Interviewer: How does a small helical protein cover a greasy patch while also satisfying the charges around its edge? That is the problem posed by this site on the polyhydroxyalkanoic acid system protein from Nitrobacteraceae, where leucines, isoleucines and aromatic rings lie alongside lysines and arginines.

The target sequence is: MAQPFIVSIPHRLGKEEATRRLKTGLGSVRSEYGKILQINEEIWSGDRLAFQLTALKQQVGGTIEVAEDHVKLEVMLPWLLAGLAHGIQATIRSRATRMLEKKTTDV

The starting minibinder, 84 residues long, is: SNEDIKKFMRRRAKTFVDAIKILVKALEEMPDDPKLLEDLQFILFLAQYLYKILYNQYGDFADKKTLIELKSKIKKALKRIDAQ

Predicted complex (target, then binder):
Amino acid sequence: MAQPFIVSIPHRLGKEEATRRLKTGLGSVRSEYGKILQINEEIWSGDRLAFQLTALKQQVGGTIEVAEDHVKLEVMLPWLLAGLAHGIQATIRSRATRMLEKKTTDV
Amino acid sequence: SNEDIKKFMRRRAKTFVDAIKILVKALEEMPDDPKLLEDLQFILFLAQYLYKILYNQYGDFADKKTLIELKSKIKKALKRIDAQ
């Protein structure tokens, strides 16, 4: 049985820039992780993304909600990955924090 | 029944084996690119974690040659990544 977990990542980008960076990040995930996952659905409704993907032959579903000062990710992990939830959460938080930091290329 | 439990355990072992094979294959095929190092590290972490569960909880229901081969490939990937 799948278990949800929630990650909230603060940012100072505002909704529009945060959304743009998330869309770019999903494109990177598609290209870089294509050997281990496939994004089956990516449905944006304004500031909310609903996604379905297959990772390691398991279905993973969830949502991303973009707010002015944070991004809230909710993921339904399959049983295979449930015991790894803390490690996955930490990795997602670290990667998303770096993506959402104000450092664009300064040049 | 005992046979139903054994079928369940074998199915779980296969699920872990299949997942680890996908991760190991990805590790073998990704280039030694500094921009990919964190991704390689994450994929290796997943493989190590899933292997530990496979070995400790489902090892009796998996092929021994397969367990040895997967462990060897994970160790090889670790050495490669540590050398970067």

Designer: The binder meets that surface with its first two helices. Every structure and outcome we discuss is computed, and none is measured. Each variant makes substitutions in the running best, initially the starting design, and is compared with it.

Interviewer: In binder helix 2, E38 forms a salt bridge with target R98 and a backbone hydrogen bond to R95, while binder I43 rests against target Y33 and I36. Does E38R+I43M show enhanced affinity over the running best?

Designer: No, predicted affinity is greatly diminished, and no reliable bound structure emerges. An arginine facing two target arginines probably brings repulsion, though the methionine may also contribute.

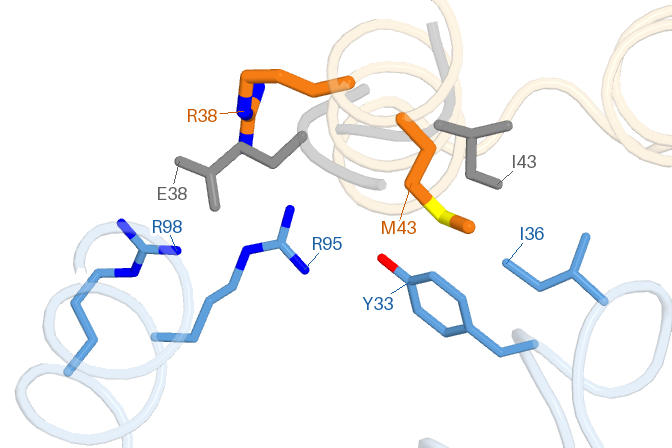
E38R+I43M overlaid on the earlier pose, with old side chains gray, new ones orange, and target Y33, I36, R95 and R98 blue. Here and below, any dashes link polar atoms that lie close in one sampled model; the description keeps to bonds found in a majority of the models.

Interviewer: R12, in binder helix 1, lies against target W79. Can I order R12V without worrying about losing binding?

Designer: No, predicted binding drops steeply, leaving the binder's placement uncertain. Arginine can lay its long chain and charged tip across an aromatic ring. Valine probably cannot reach, and it also suits a helix less well.

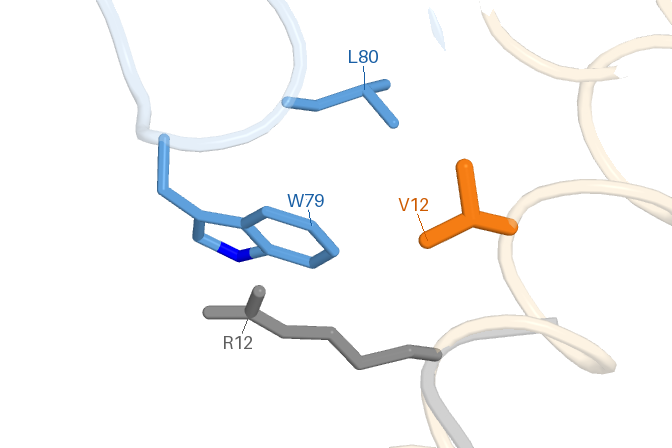
R12V overlaid on the earlier pose, beside target W79 and L80.

Interviewer: Further along helix 1, A19 touches target L56, and I22 meets target I36, L56 and K57. Is binding preserved in A19V+I22K?

Designer: No, it is predicted to be sharply reduced, with no trustworthy contacts to inspect. Putting lysine's charge against hydrophobic residues is a plausible cost, but I cannot separate it from valine's added bulk.

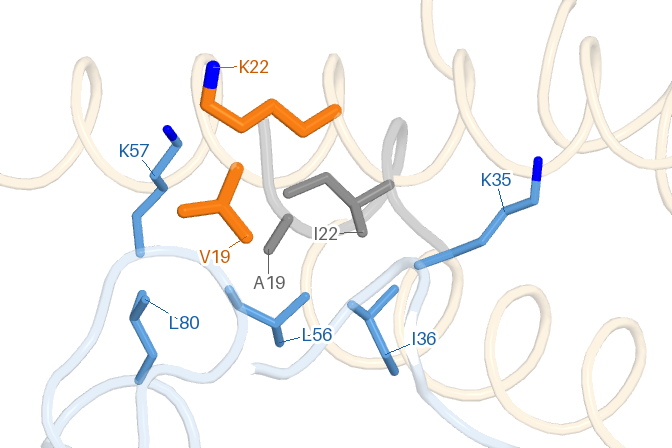
A19V+I22K with target K35, I36, L56, K57 and L80.

Interviewer: Would I22L+F42Y be considered affinity-maturing? It alters that same isoleucine and a helix 2 ring that touches target T91.

Designer: No, it badly erodes predicted affinity, and the complex cannot be modelled with confidence. Both substitutions look conservative, but a shifted branch or an added hydroxyl may be enough to spoil a close fit.

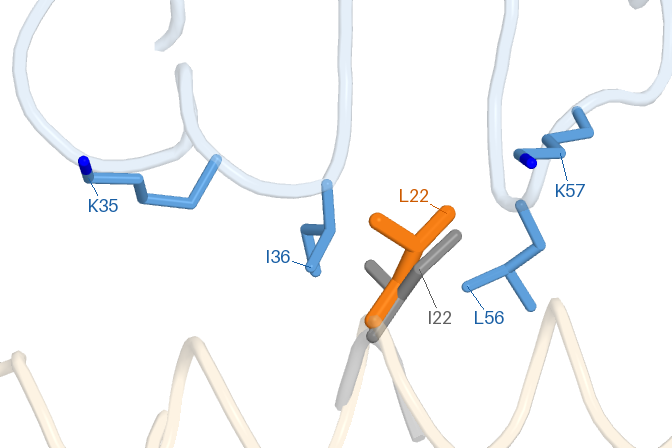
I22L with target K35, I36, L56 and K57.

Interviewer: Binder Y49, in helix 2, touches target G83 and L84 and hydrogen-bonds to the G83 backbone. Does Y49G enhance affinity?

Designer: No, computed affinity is much diminished, and the binding geometry is unresolved. Glycine removes both ring and hydroxyl, and with these neighbors, apparently nothing makes up for them.

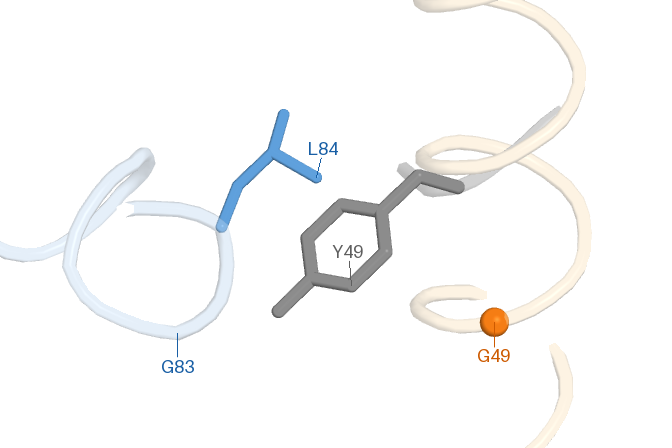
Y49G overlaid on the earlier pose, near target G83 and L84.

Interviewer: Can I safely order Y49V, putting a small hydrophobic side chain where tyrosine meets target G83 and L84?

Designer: No, binding is expected to fall a long way, again without a dependable structure. Valine cannot make the hydrogen bond, and hydrophobic character alone seems insufficient in this setting.

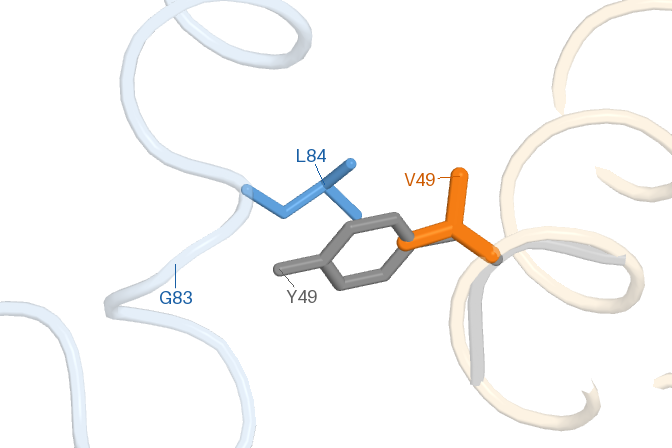
Y49V overlaid on the earlier pose, near target G83 and L84.

Interviewer: R12W+A19F puts aromatics at the helix 1 positions touching target W79 and L56. Is binding preserved?

Designer: No, the prediction is a severe reduction, with no settled binding mode. Phenylalanine may overfill alanine's space, and tryptophan may be a poor stand-in for arginine. Either could be responsible.

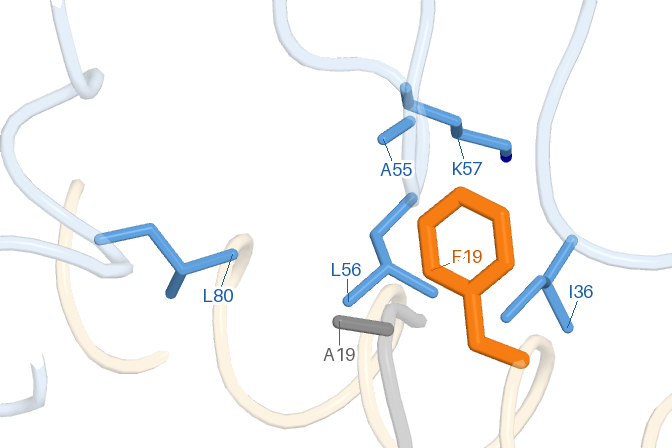
A19F overlaid on the earlier pose, with target I36, A55, L56, K57 and L80.

Interviewer: In helix 1, D18 forms a salt bridge with target K57, next to where binder A19 meets target L56. Would D18F+A19L mature affinity?

Designer: No, modelled affinity erodes heavily, and the new contacts are uncertain. Phenylalanine cannot keep the charge pair, while leucine may crowd a spot where the helix approaches the target closely.

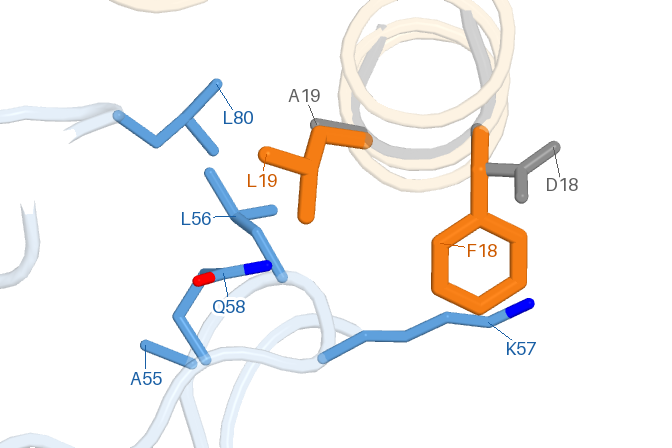
D18F+A19L overlaid on the earlier pose, with target A55, L56, K57, Q58 and L80.

Interviewer: F45 in binder helix 2 touches target L84, while L70 in helix 3 has no consistent target contact. Does F45W+L70Q show enhanced affinity?

Designer: Yes, predicted affinity is enhanced, and this becomes the running best. W45 keeps target L84 and reaches G87, although binder L46 loses its contact with L84. The broader ring plausibly covers the flat surface that a glycine leaves on the target helix, but a contribution from Q70, still without steady contacts, cannot be excluded.

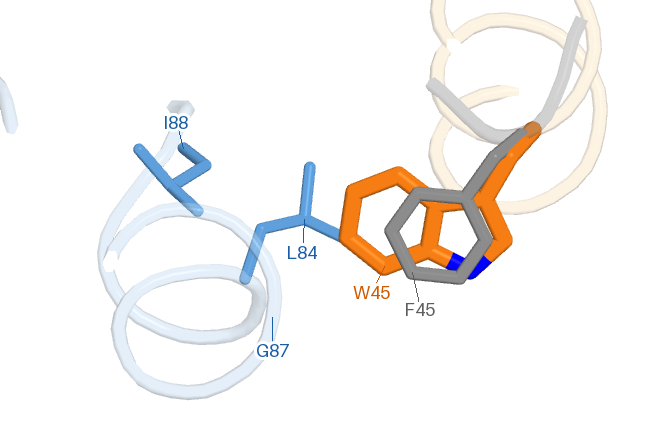
F45W with target L84, G87 and I88.

Interviewer: In helix 1, F16 sits against target W79 and L80, and binder L23 against target I36 and L56. Can I order F16L+L23F without losing binding?

Designer: No, expect a large drop, with no convincing bound arrangement. The pair stays hydrophobic, so the likely problem is shape: a gap at position 16, crowding at 23, or both.

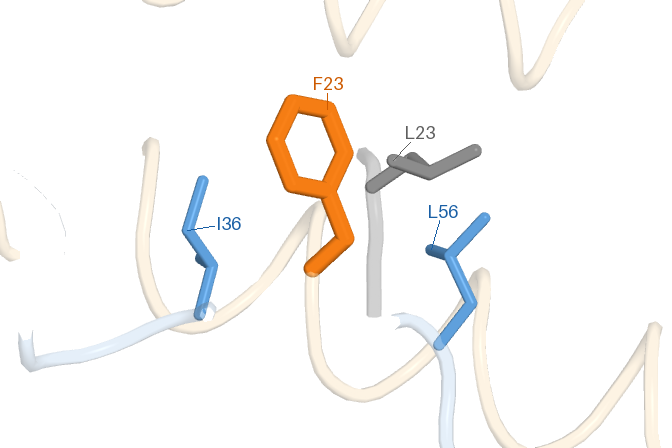
L23F with target I36 and L56.

Interviewer: L23Y+L36S changes that same contact with target I36 and L56, plus a helix 2 leucine with no steady target partner. Is binding preserved?

Designer: No, computed binding is greatly reduced, and the binder cannot be placed reliably. Tyrosine may be too large or polar for that patch, while serine could weaken the binder's own helix.

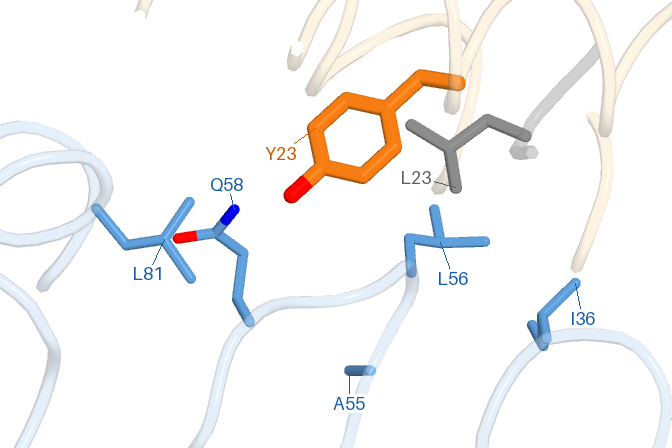
L23Y with target I36, A55, L56, Q58 and L81.

Interviewer: Binder A19 touches target L56, and binder F42 now meets target Y33 and T91. Would A19G+F42N count as affinity-maturing?

Designer: No, predicted affinity erodes severely, and the structure is too uncertain to read. Both substitutions remove nonpolar surface and favor helices less, so either could loosen the interface.

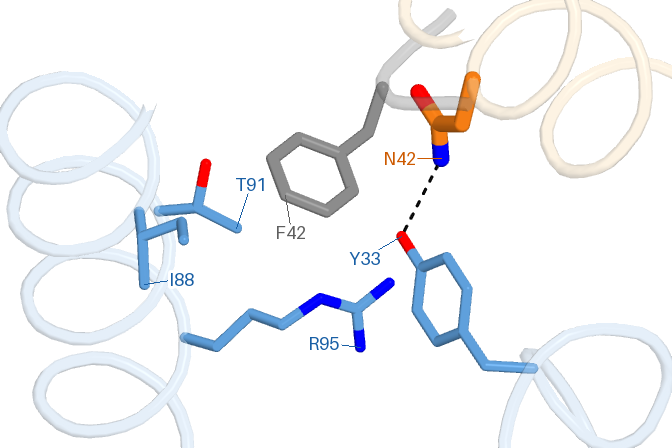
F42N with target Y33, I88, T91 and R95.

Interviewer: Binder Y49 still touches target G83 and L84, with its hydrogen bond to the G83 backbone. Does Y49G enhance affinity over the current running best?

Designer: Yes, the prediction improves, and it is carried forward with F45W+L70Q. G49 only grazes target L84, but binder W45 and L46 both gain contact with target I88. Perhaps, with tryptophan present, removing tyrosine lets helix 2 settle closer. The same substitution fares far worse in the starting design, so its value depends on the surrounding sequence.

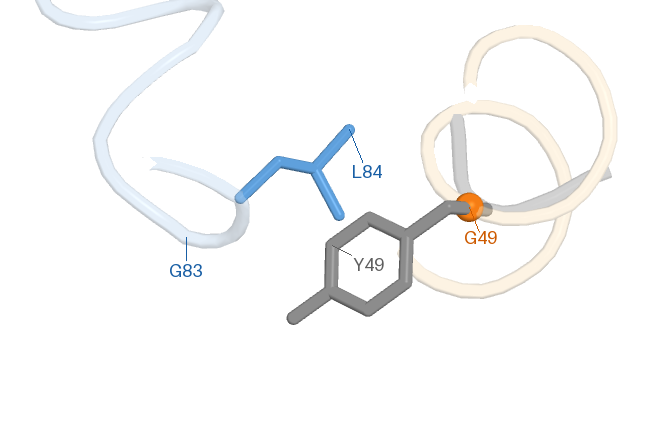
Y49G with target G83 and L84.

Interviewer: Binder E38 engages target R95 and R98, and binder F42 now lies among target Y33, I88 and T91. Can I order E38L+F42A without worry?

Designer: No, binding is predicted to drop. L38 scarcely reaches target R98, and A42 has no lasting contact. Binder A26 and M30 also lose target K35, and binder L46 loses target I88. Removing a salt bridge and a ring together seems to unsettle the wider interface.

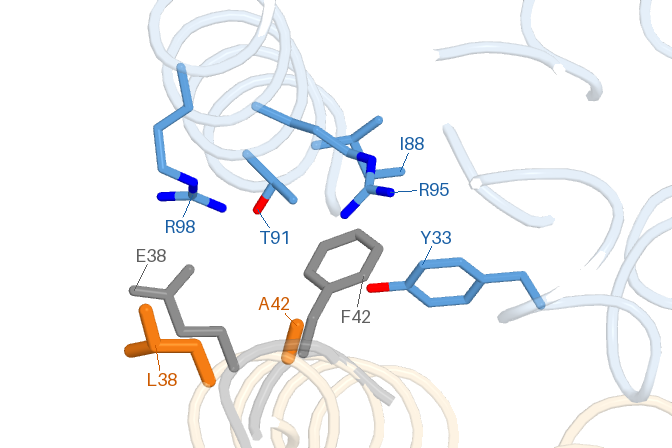
E38L+F42A with target Y33, I88, T91, R95 and R98.

Interviewer: Binder R12 leans on target W79, and binder L36 now just brushes target E32. Is binding preserved in R12M+L36N?

Designer: No, modelled binding is far lower, with no credible docked structure. Methionine offers length without charge, which hints that W79 prefers a cation, although the asparagine clouds that inference.

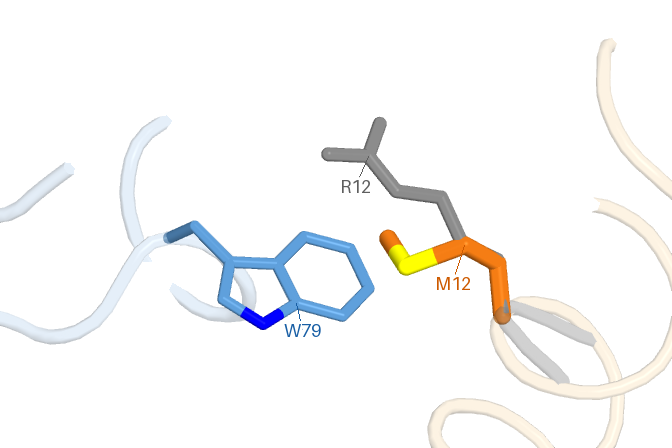
R12M overlaid on the earlier pose, beside target W79.

Interviewer: I43, in binder helix 2, currently contacts target Y33. Would I43P be affinity-maturing?

Designer: No, it erodes predicted affinity. P43 still touches Y33, but binder M30 loses target K35, and binder E38 loses its backbone hydrogen bond to target R95. Proline lacks the amide hydrogen a helix uses, so it probably distorts this stretch.

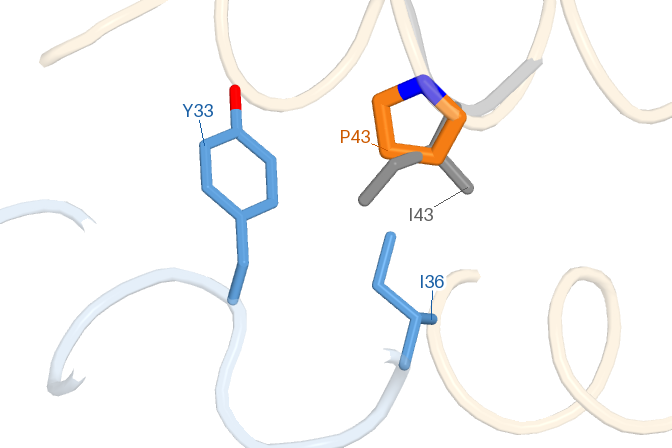
I43P with target Y33 and I36.

Interviewer: In helix 1, R12 meets target W79, while E29 lies along target K35 and forms a salt bridge with it. Does R12Y+E29F show enhanced affinity?

Designer: No, computed affinity is greatly diminished, and the bound orientation is doubtful. Neither ring supplies the charge it replaces, so both ends of the helix's contact surface may suffer.

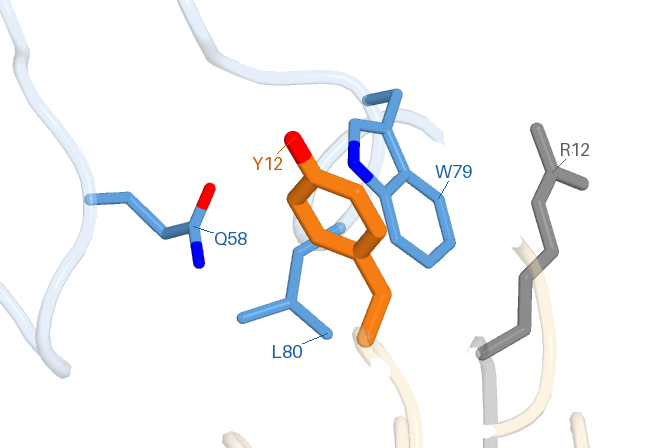
R12Y overlaid on the earlier pose, with target Q58, W79 and L80.

Interviewer: E29D shortens that acidic partner of target K35. Can I order it without losing binding?

Designer: Yes, predicted binding holds about steady, though the running best keeps E29. D29 still touches K35 but loses the salt bridge, suggesting that this particular charge pair contributes little.

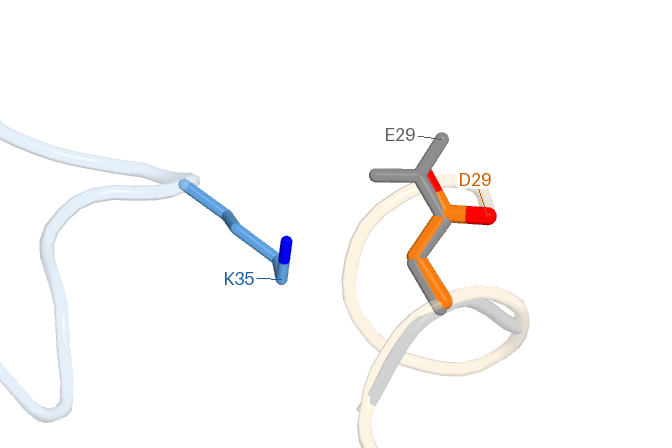
E29D with target K35.

Interviewer: In helix 1, T15 touches target W79, and I22 nestles against target I36, L56 and K57. Is binding preserved in T15I+I22Y?

Designer: No, it is predicted to be much reduced. I15 keeps W79. Y22 keeps I36 and L56 and hydrogen-bonds to the backbone of target K35, but leaves K57. Binder A26 and E29 lose K35, salt bridge included. The larger ring may displace that stretch of helix, though T15I could share the blame.

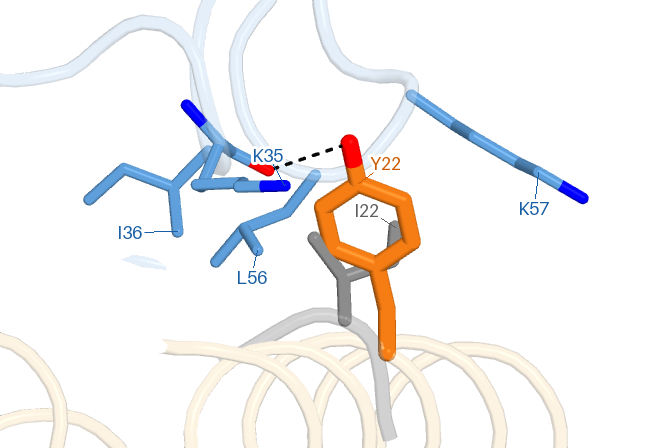
I22Y with target K35, I36, L56 and K57.

Interviewer: Which design comes out best overall?

Designer: The one carrying F45W+Y49G+L70Q, which is predicted to bind far better than the start and has a confidently modelled interface.

Its sequence is: SNEDIKKFMRRRAKTFVDAIKILVKALEEMPDDPKLLEDLQFILWLAQGLYKILYNQYGDFADKKTLIEQKSKIKKALKRIDAQ

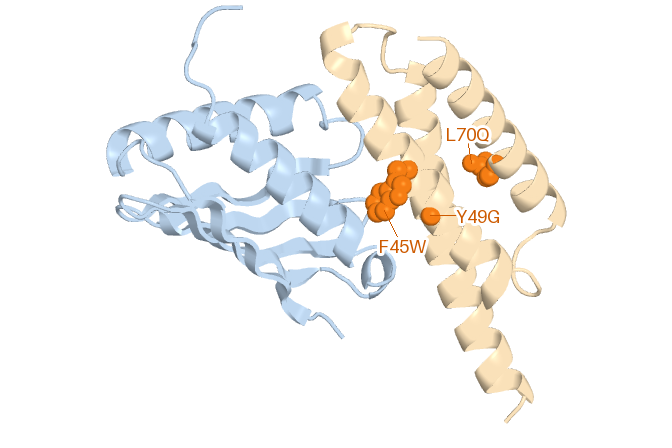
The final complex, with the target pale blue, the binder pale orange, and F45W, Y49G and L70Q as orange spheres.

Interviewer: What does this target want from a binder?

Designer: The predictions favor closely fitted hydrophobic side chains with charges around them. On binder helix 1, that means arginine at 12 against target W79, phenylalanine at 16 against target W79 and L80, and small A19 with aliphatic I22 and L23 over the target's I36 and L56 patch.

On helix 2, they favor F42 among target Y33, I88 and T91, and a broad tryptophan at 45 across target L84, G87 and I88, with binder L46 alongside. Glycine at 49 is favored only in company with F45W+L70Q. Binder acids D18, E38 and D39 pair with target K57, R98 and R95 respectively, while position 29 accepts either acid.

The predictions discourage replacing binder R12 or putting proline at 43. They also argue against resizing the hydrophobic residues of helix 1, altering F42, or removing the acids at 18 and 38, though those cautions rest on paired substitutions and are less certain for any single position.